The target is a glycosyltransferase 2-like domain-containing protein from a marine sediment metagenome: MKHIDIVIPTRNRYEKLMRTLESISNNSRIYTQIIVDGETNTLNKINANLEEINKKGLVFSVIHEPLNKGAVYCRNSIIKGCKDGVLYATDDIIFEPKSIENAFDAFNVRFPDDDGVVGFVITKIPNYHVAGVALVGKKFLDRYPDRELFYPGYFHFSCQEVYWLASKYGKFHQEKTAVVQHYHPSFHKEEMDGTHAEARIHRKKDHALIYDRQSKGLIWGDAQ

The starting design is a 64-residue minibinder: MRIKVKFDKKTNTLTVTLIDDSGREYRINTRADQIIFNFEDGYLVITRDPEKNDFKVRFEKRKK

Predicted complex (target, then binder):
């Protein structure tokens, strides 16, 4: 792996998004790509601050999806065109210093053939999924139809099937020095916003779908 | 760096291809109505007008 595309879907969370972006080290290896999902408020704030964002080198691309398609669709739309490593992330985390570099170095030691997944440690939240934020190699991506890393039936939740496939073939590694902090409303007593309420409806549907697929032994990207 | 932009009216899809000086291609296929790329010397804005089935490209140089 030589380059990393960091893929971040965002909706109605400009200030949280900026905090996430400012935690990403400015590195010529990193191409941070943002997709604004089905709203204009975050897009308008980005556009109003674009000169400063550009001078700080915070992002490689900003993409506006005019319809609310969910994080799975938005990530897949970027990921399928990525040429090397992909780090899928969220707009409500803080990367600890050197965490991305540590994940990159661990990836290249563990998966020199680019066929693997490196999971981050996520602090400030109990019971995080070990693949909730992860670095994926280009050869691992080639297992998926049309390089769509996430099963298109999901709206928000999809990392479980990435973990299932990687674990099945011995291609998953959690790197203890690759650390992010996560700020979730249920753990920080923050105000309920429209994005969180809407996401709860879709999470319930996604959880039902994951249980159904798991009971059938289905794993997205598994040729068998 | 070279940039190719294609709009497919039939699929309502914008295809952006970035080609670096080594000939490496980076491609985005999207129904997005706006894409911004940040480069060392400025930023590129691509906007789609869905009513006209057309797109506009502008480049803005970075101010020092």
């Amino acid at each position: 792996m030589k380059h990393i595309d960091i893929v971040i879907p965002t909706r109605n969370r400009y200030e949280k998004l900026m905090r996430t972006l400012e935690s990403i080290s400015n590195n010529s290896r990193i191409y941070t790509q943002i997709i604004v999902d089905g709203e204009t408020n975050t897009l308008n704030k980005i556009n109003a601050n674009l000169e400063e964002i550009n001078k700080k080198g915070l992002v490689f691309s900003v993409i506006h999806e005019p319809l609310n398609k969910g994080a799975v669709y938005c990530r897949n739309s970027i990921i399928k065109g990525c040429k090397d490593g992909v780090l899928y992330a969220t707009d409500d985390i803080i990367f600890e210093p050197k965490s991305i570099e540590n994940a990159f170095d661990a990836f290249n030691v563990r998966f020199p053939d680019d066929d693997g997944v490196v999971g981050f440690v996520i602090t400030k939240i109990p019971n995080y999924h070990v693949a909730g934020v992860a670095l994926v190699g280009k050869k691992f991506l080639d297992r998926y139809p049309d390089r769509e890393l996430f099963y298109p039936g999901y709206f928000h939740f999809s990392c479980q099937e990435v973990y299932w496939l990687a674990s099945k073939y011995g291609k998953f590694h959690q790197e203890k020095t690759a650390v992010v902090q996560h700020y979730h409303p249920s753990f920080h007593k923050e105000e309920m916003d429209g994005t969180h309420a809407e996401a709860r409806i879709h999470r319930k549907k996604d959880h039902a779908l994951i249980y159904d697929r798991q009971s059938k032994g289905l794993i997205w990207g598994d040729a068998q | 760096m070279r940039i190719k932009v294609k709009f497919d009216k039939k699929t309502n899809t914008l295809t952006v291809t970035l080609i670096d000086d080594s000939g490496r291609e980076y491609r985005i296929n999207t129904r997005a109505d706006q894409i911004i790329f940040n480069f060392e010397d400025g930023y590129l804005v691509i906007t789609r007008d869905p009513e006209k089935n057309d797109f506009k490209v502008r480049f803005e140089k970075r101010k020092k």

The site centres on the target's Val59 to His64, a stretch running from a loop into a strand, which pairs backbone to backbone with the binder's fourth strand. Nearby on the target are a helix bearing Leu50, Ile53 and Asn54, strands carrying His3, Asp5, Tyr31 and Gln33, and a helix end around Gly81.

All structures and outcomes here are computed from models of the interface, not measured. Each mutant alters the parent, the best binder so far.

## Phe39Leu

Problem: Phe39, on the binder's fourth strand, only grazes target Asn54 and Phe60. What does a smaller hydrophobic side chain do?

Solution: The mutation is predicted to be harmless, and the parent stays. Leucine still brushes Phe60, suggesting that the ring contributes little.

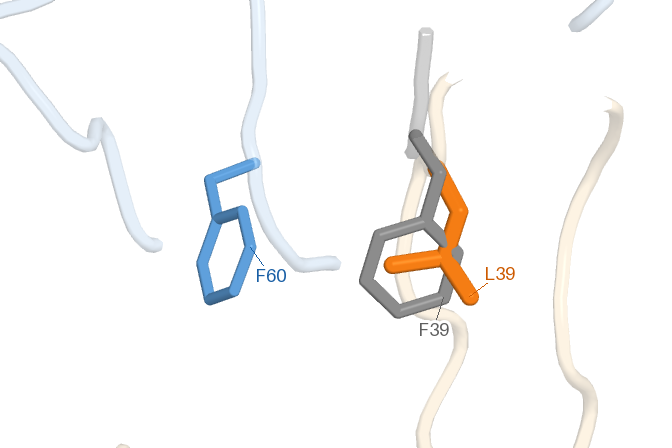
Phe39Leu, with the old side chain in gray, the new one in orange and target Phe60 in blue. Dashes in these pictures mark polar contacts in a single prediction; the text counts only contacts that most of the models share.

## Ile36Glu

Problem: Binder Ile36, in the same strand, rests against target Leu50 and Val62 and pairs with the Val62 backbone. How does glutamate fare?

Solution: The predicted effect is strongly negative, so the parent is kept. The mutant cannot be placed reliably on the target, leaving its contacts unknown. Burying a charge against hydrophobic side chains is probably costly.

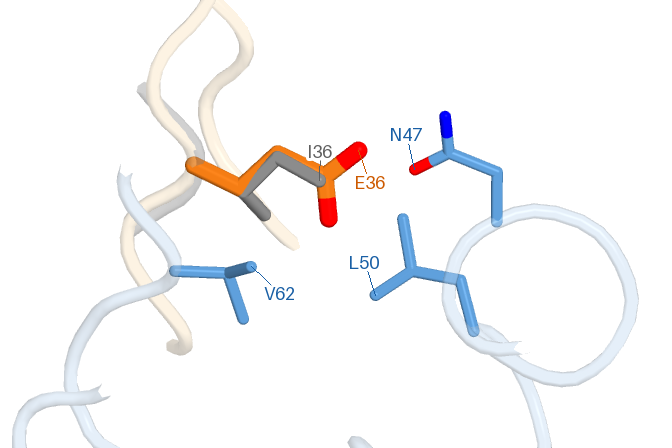
Ile36Glu, overlaid on the parent's pose, with target Asn47, Leu50 and Val62.

## Ala32Val

Problem: Ala32, in a binder loop, lightly touches target Ile63 through Pro66. What follows from added bulk?

Solution: Valine is predicted to be harmful and is dropped. No dependable bound arrangement emerges, so crowding by the branched side chain is only a guess.

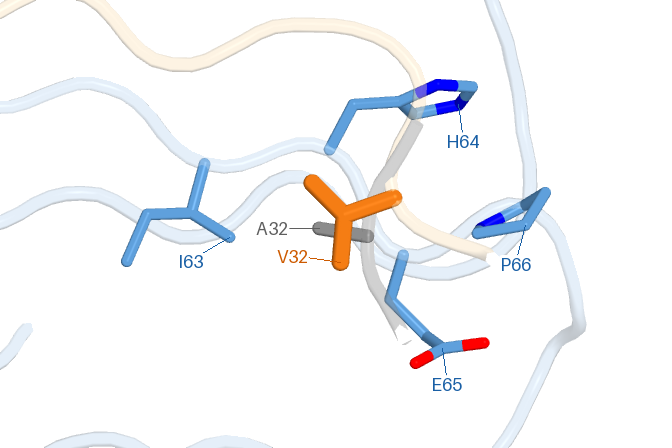
Ala32Val beside target Ile63, His64, Glu65 and Pro66.

## Asn38Phe

Problem: On the binder's fourth strand, Asn38 hydrogen-bonds to target Asn54 and the Val59 backbone, while its main chain pairs with target Phe60. What happens when a ring replaces the amide?

Solution: The predicted effect is strongly positive, and this mutant becomes the parent. Phe38 keeps the backbone pairing and nestles among target Leu50, Ile53, Asn54 and Val59. Covering this largely hydrophobic patch probably outweighs the lost hydrogen bonds.

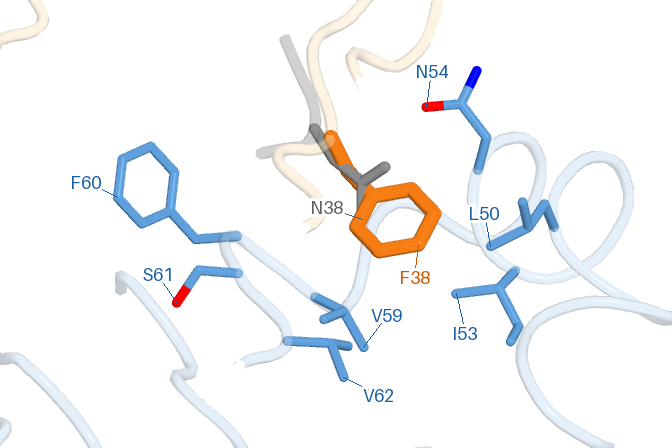
Asn38Phe among target Leu50, Ile53, Asn54, Val59 and Phe60.

## Lys56Glu

Problem: Lys56, on the binder's sixth strand, has no lasting contact with the target. Does reversing its charge matter?

Solution: The reversal is predicted to be harmless, leaving the parent unchanged. Glutamate finds no partner either, presumably being too far from the target.

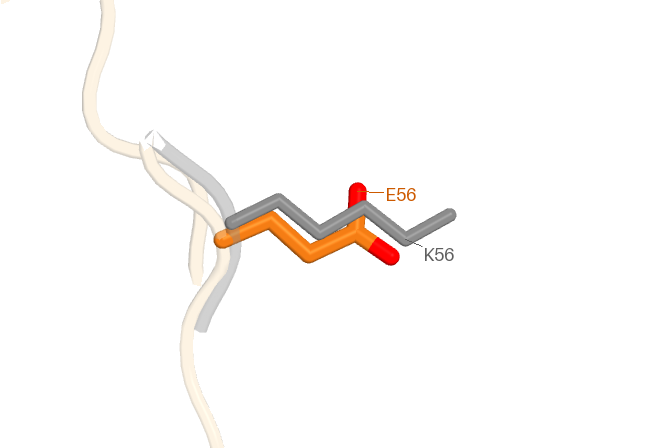
Lys56Glu, with no target residue near enough to draw.

## Arg27Glu

Problem: Arg27, on the binder's third strand, just reaches target Gly81. What does a charge reversal do here?

Solution: It is predicted to be helpful and is carried forward. Glu27 itself still makes little contact, but binder Tyr26 leaves target Phe60 for Gly81 and Cys82 and hydrogen-bonds to the target's Ile78 backbone. Removing a positive charge near target Lys83 may let the strand settle.

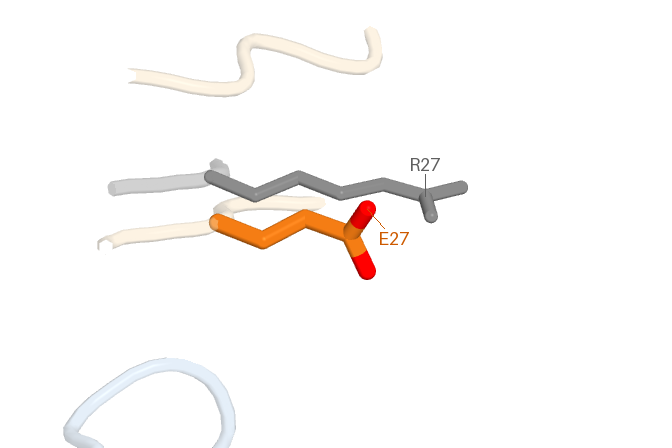
Arg27Glu, with no target residue within drawing distance.

## Phe37Gln

Problem: Binder Phe37, on the fourth strand, lies against target Phe60 and Ser61. How does a polar amide compare?

Solution: Glutamine is predicted to be very harmful, and the parent stands. It hydrogen-bonds to the Phe60 backbone but gives up the packing, and binder Tyr26 loses its hold on target Ile78 and Gly81. The new bond apparently cannot replace the ring's nonpolar surface.

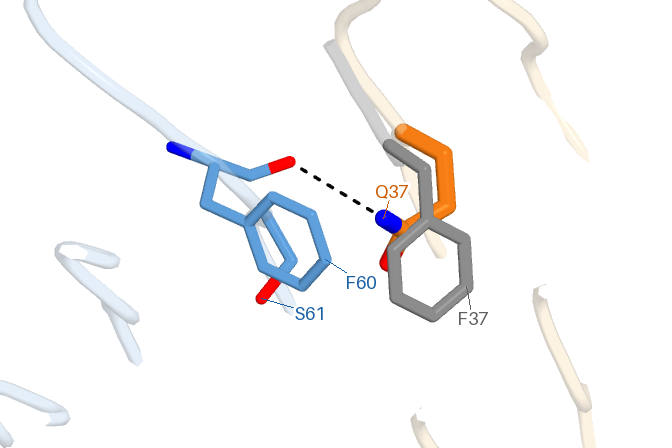
Phe37Gln next to target Phe60 and Ser61.

## Ile35Val

Problem: Ile35, also on the binder's fourth strand, leans on target Ile63. What comes of trimming it by a carbon?

Solution: The predicted effect is negative, so isoleucine stays. Valine still meets Ile63, while binder Tyr26 loses contacts with target Gln33 and Ile78. Looser packing may shift the sheet, though the local contacts do not explain the result.

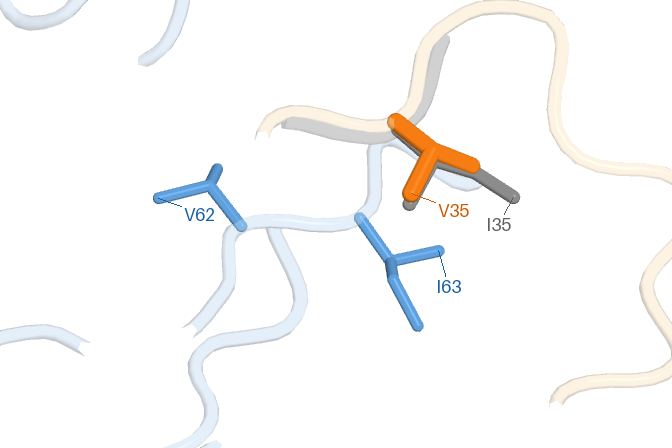
Ile35Val with target Val62 and Ile63.

## Arg24Tyr

Problem: Arg24, on the binder's third strand, forms a salt bridge with target Asp5 and lies along His3 and Tyr31. What does tyrosine do in its place?

Solution: Tyrosine is predicted to be helpful, giving a new parent. It contacts target His3, Asp5, Tyr31 and Phe60 and hydrogen-bonds to Asp5, while binder Ser22, Glu25 and Tyr26 also gain contacts. A ring with a polar tip seems to suit this mixed aromatic and polar surface.

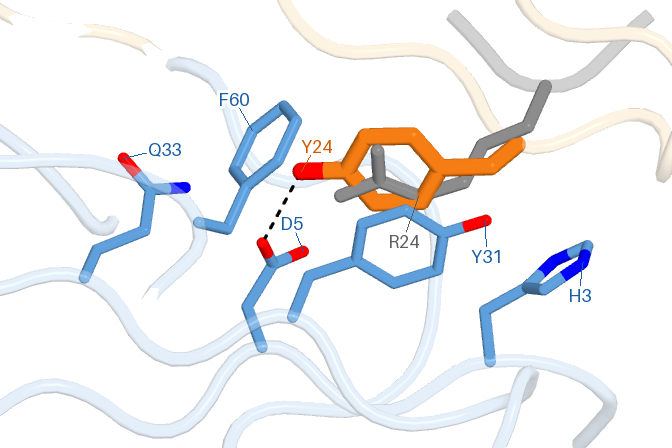
Arg24Tyr among target His3, Asp5, Tyr31, Gln33 and Phe60.

## Glu40Gly

Problem: Glu40, in a binder loop, skims target Asn54. What if its side chain is removed?

Solution: The predicted effect is neutral, and the parent is retained. Glycine's backbone hydrogen-bonds to Asn54, but binder Phe38 loses packing against target Phe60. These changes may offset each other.

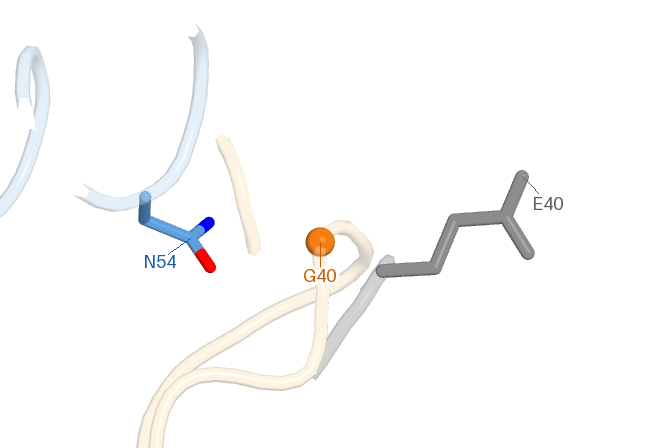
Glu40Gly near target Asn54.

## Gln34Thr

Problem: Gln34, on the binder's fourth strand, hydrogen-bonds to target Asn47 and pairs with the His64 backbone. How does the shorter threonine do?

Solution: It is predicted to be harmless but is not adopted. The backbone pairing survives and the Asn47 bond goes, which suggests that the latter is dispensable.

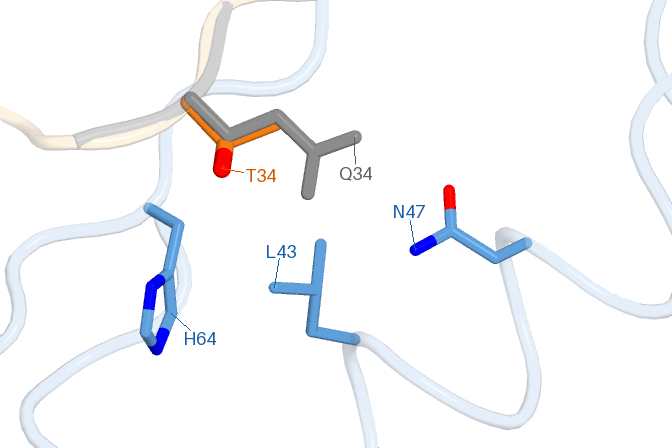
Gln34Thr with target Leu43, Asn47 and His64.

## Glu27Gln

Problem: In the current parent, binder Glu27 shares a backbone hydrogen bond with target Gly81. What happens without its charge?

Solution: The predicted effect is negligible, so glutamate remains. Glutamine keeps the same backbone bond. The earlier gain here therefore probably owes more to losing arginine than to acquiring a negative charge.

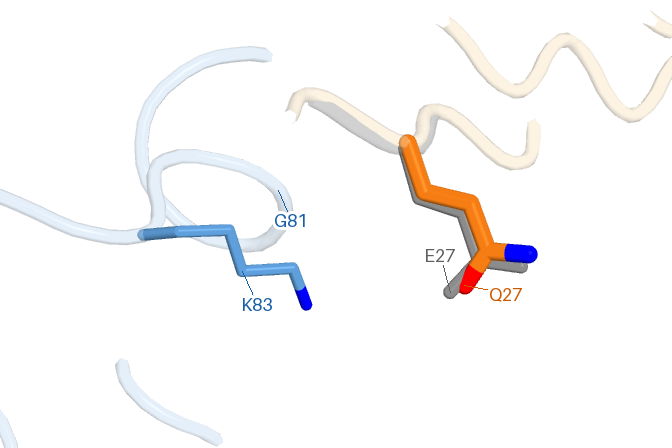
Glu27Gln beside target Gly81 and Lys83.

## Tyr26Glu

Problem: Tyr26, on the binder's third strand, sits against target Gln33, Ile78, Gly81 and Cys82 and hydrogen-bonds to the Ile78 backbone. What does glutamate make of these surroundings?

Solution: The mutation is predicted to be very harmful and is discarded. Glu26 hydrogen-bonds to Gln33 but lacks the ring's contacts and lies close to target Asp5. Lost packing and charge repulsion probably both contribute.

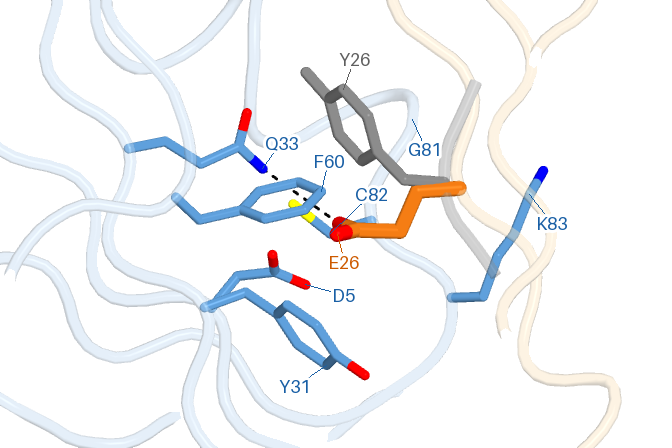
Tyr26Glu with target residues including Asp5, Gln33, Gly81 and Cys82.

## Glu40Ala

Problem: Binder Glu40 still makes only glancing contact with target Asn54 from its loop. How does alanine compare?

Solution: Alanine is predicted to be harmless, and the parent stays. It has no persistent target contact. Together with the glycine mutant, this suggests that the side chain matters little.

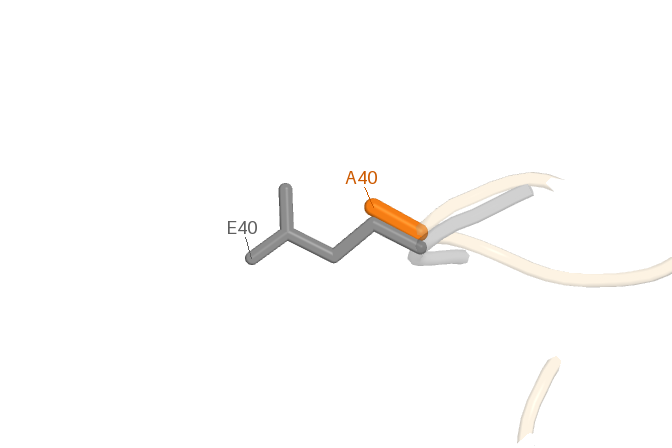
Glu40Ala, with no target residue close enough to show.

## Gly23Glu

Problem: Gly23, at the start of the binder's third strand, brushes target His3. What does adding an acidic side chain do?

Solution: The predicted effect is neutral, so glycine is kept. Glu23 forms a salt bridge with target Lys2, but such pairs may yield little at an interface's rim, where water competes for the charges.

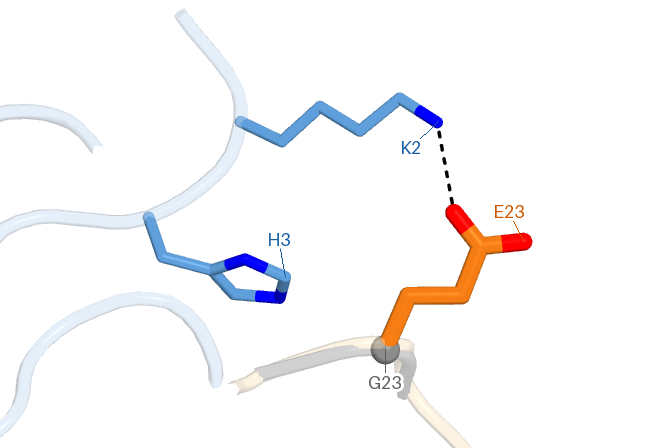
Gly23Glu near target Lys2 and His3.

## Ile36Phe

Problem: Binder Ile36 still meets target Leu50 and Val62 from the paired strand. What does a larger, aromatic side chain bring?

Solution: Phenylalanine is predicted to be harmless, without displacing the parent. It preserves those contacts and the backbone pairing, and also reaches target Leu43 and Asn47. Given the glutamate result, hydrophobic character seems to matter more here than added size.

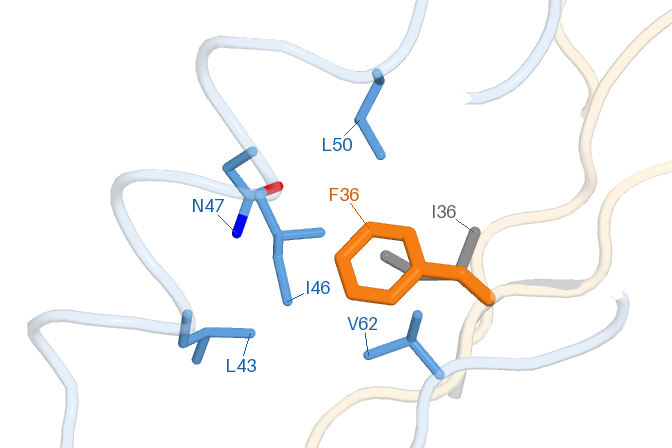
Ile36Phe among target Leu43, Ile46, Asn47, Leu50 and Val62.

## What the target wants

The best design carries Arg24Tyr, Arg27Glu and Asn38Phe, and its sequence is: MRIKVKFDKKTNTLTVTLIDDSGYEYEINTRADQIIFFFEDGYLVITRDPEKNDFKVRFEKRKK

Relative to the start, the predicted effect is strongly positive, and the interface is modelled with confidence.

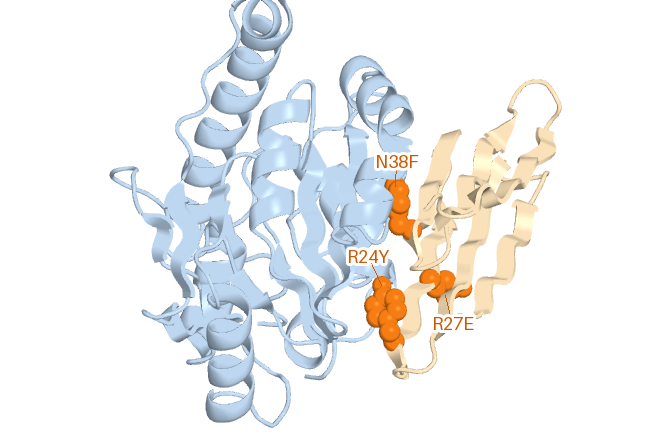
The final complex, with the target in pale blue, the binder in pale orange and the side chains changed by Arg24Tyr, Arg27Glu and Asn38Phe as orange spheres.

The predictions favor a binder strand paired with target Phe60, Val62 and His64 and lined with hydrophobic side chains. On the binder, that means isoleucine over valine at 35, isoleucine or phenylalanine at 36, Phe37 against target Phe60, and Phe38 reaching target Leu50 and Ile53.

On the binder's third strand, they favor rings that also hydrogen-bond: Tyr24 by target Asp5, and Tyr26 by target Ile78 and Gly81. Binder position 27 does well with glutamate or glutamine in place of arginine.

They disfavor glutamate at binder positions 26 and 36, glutamine at 37 and, for less certain reasons, valine at 32. Binder positions 23, 34, 39, 40 and 56 tolerate the mutations tried. Overall, the predictions favor well-placed hydrophobic and aromatic packing over an extra polar contact.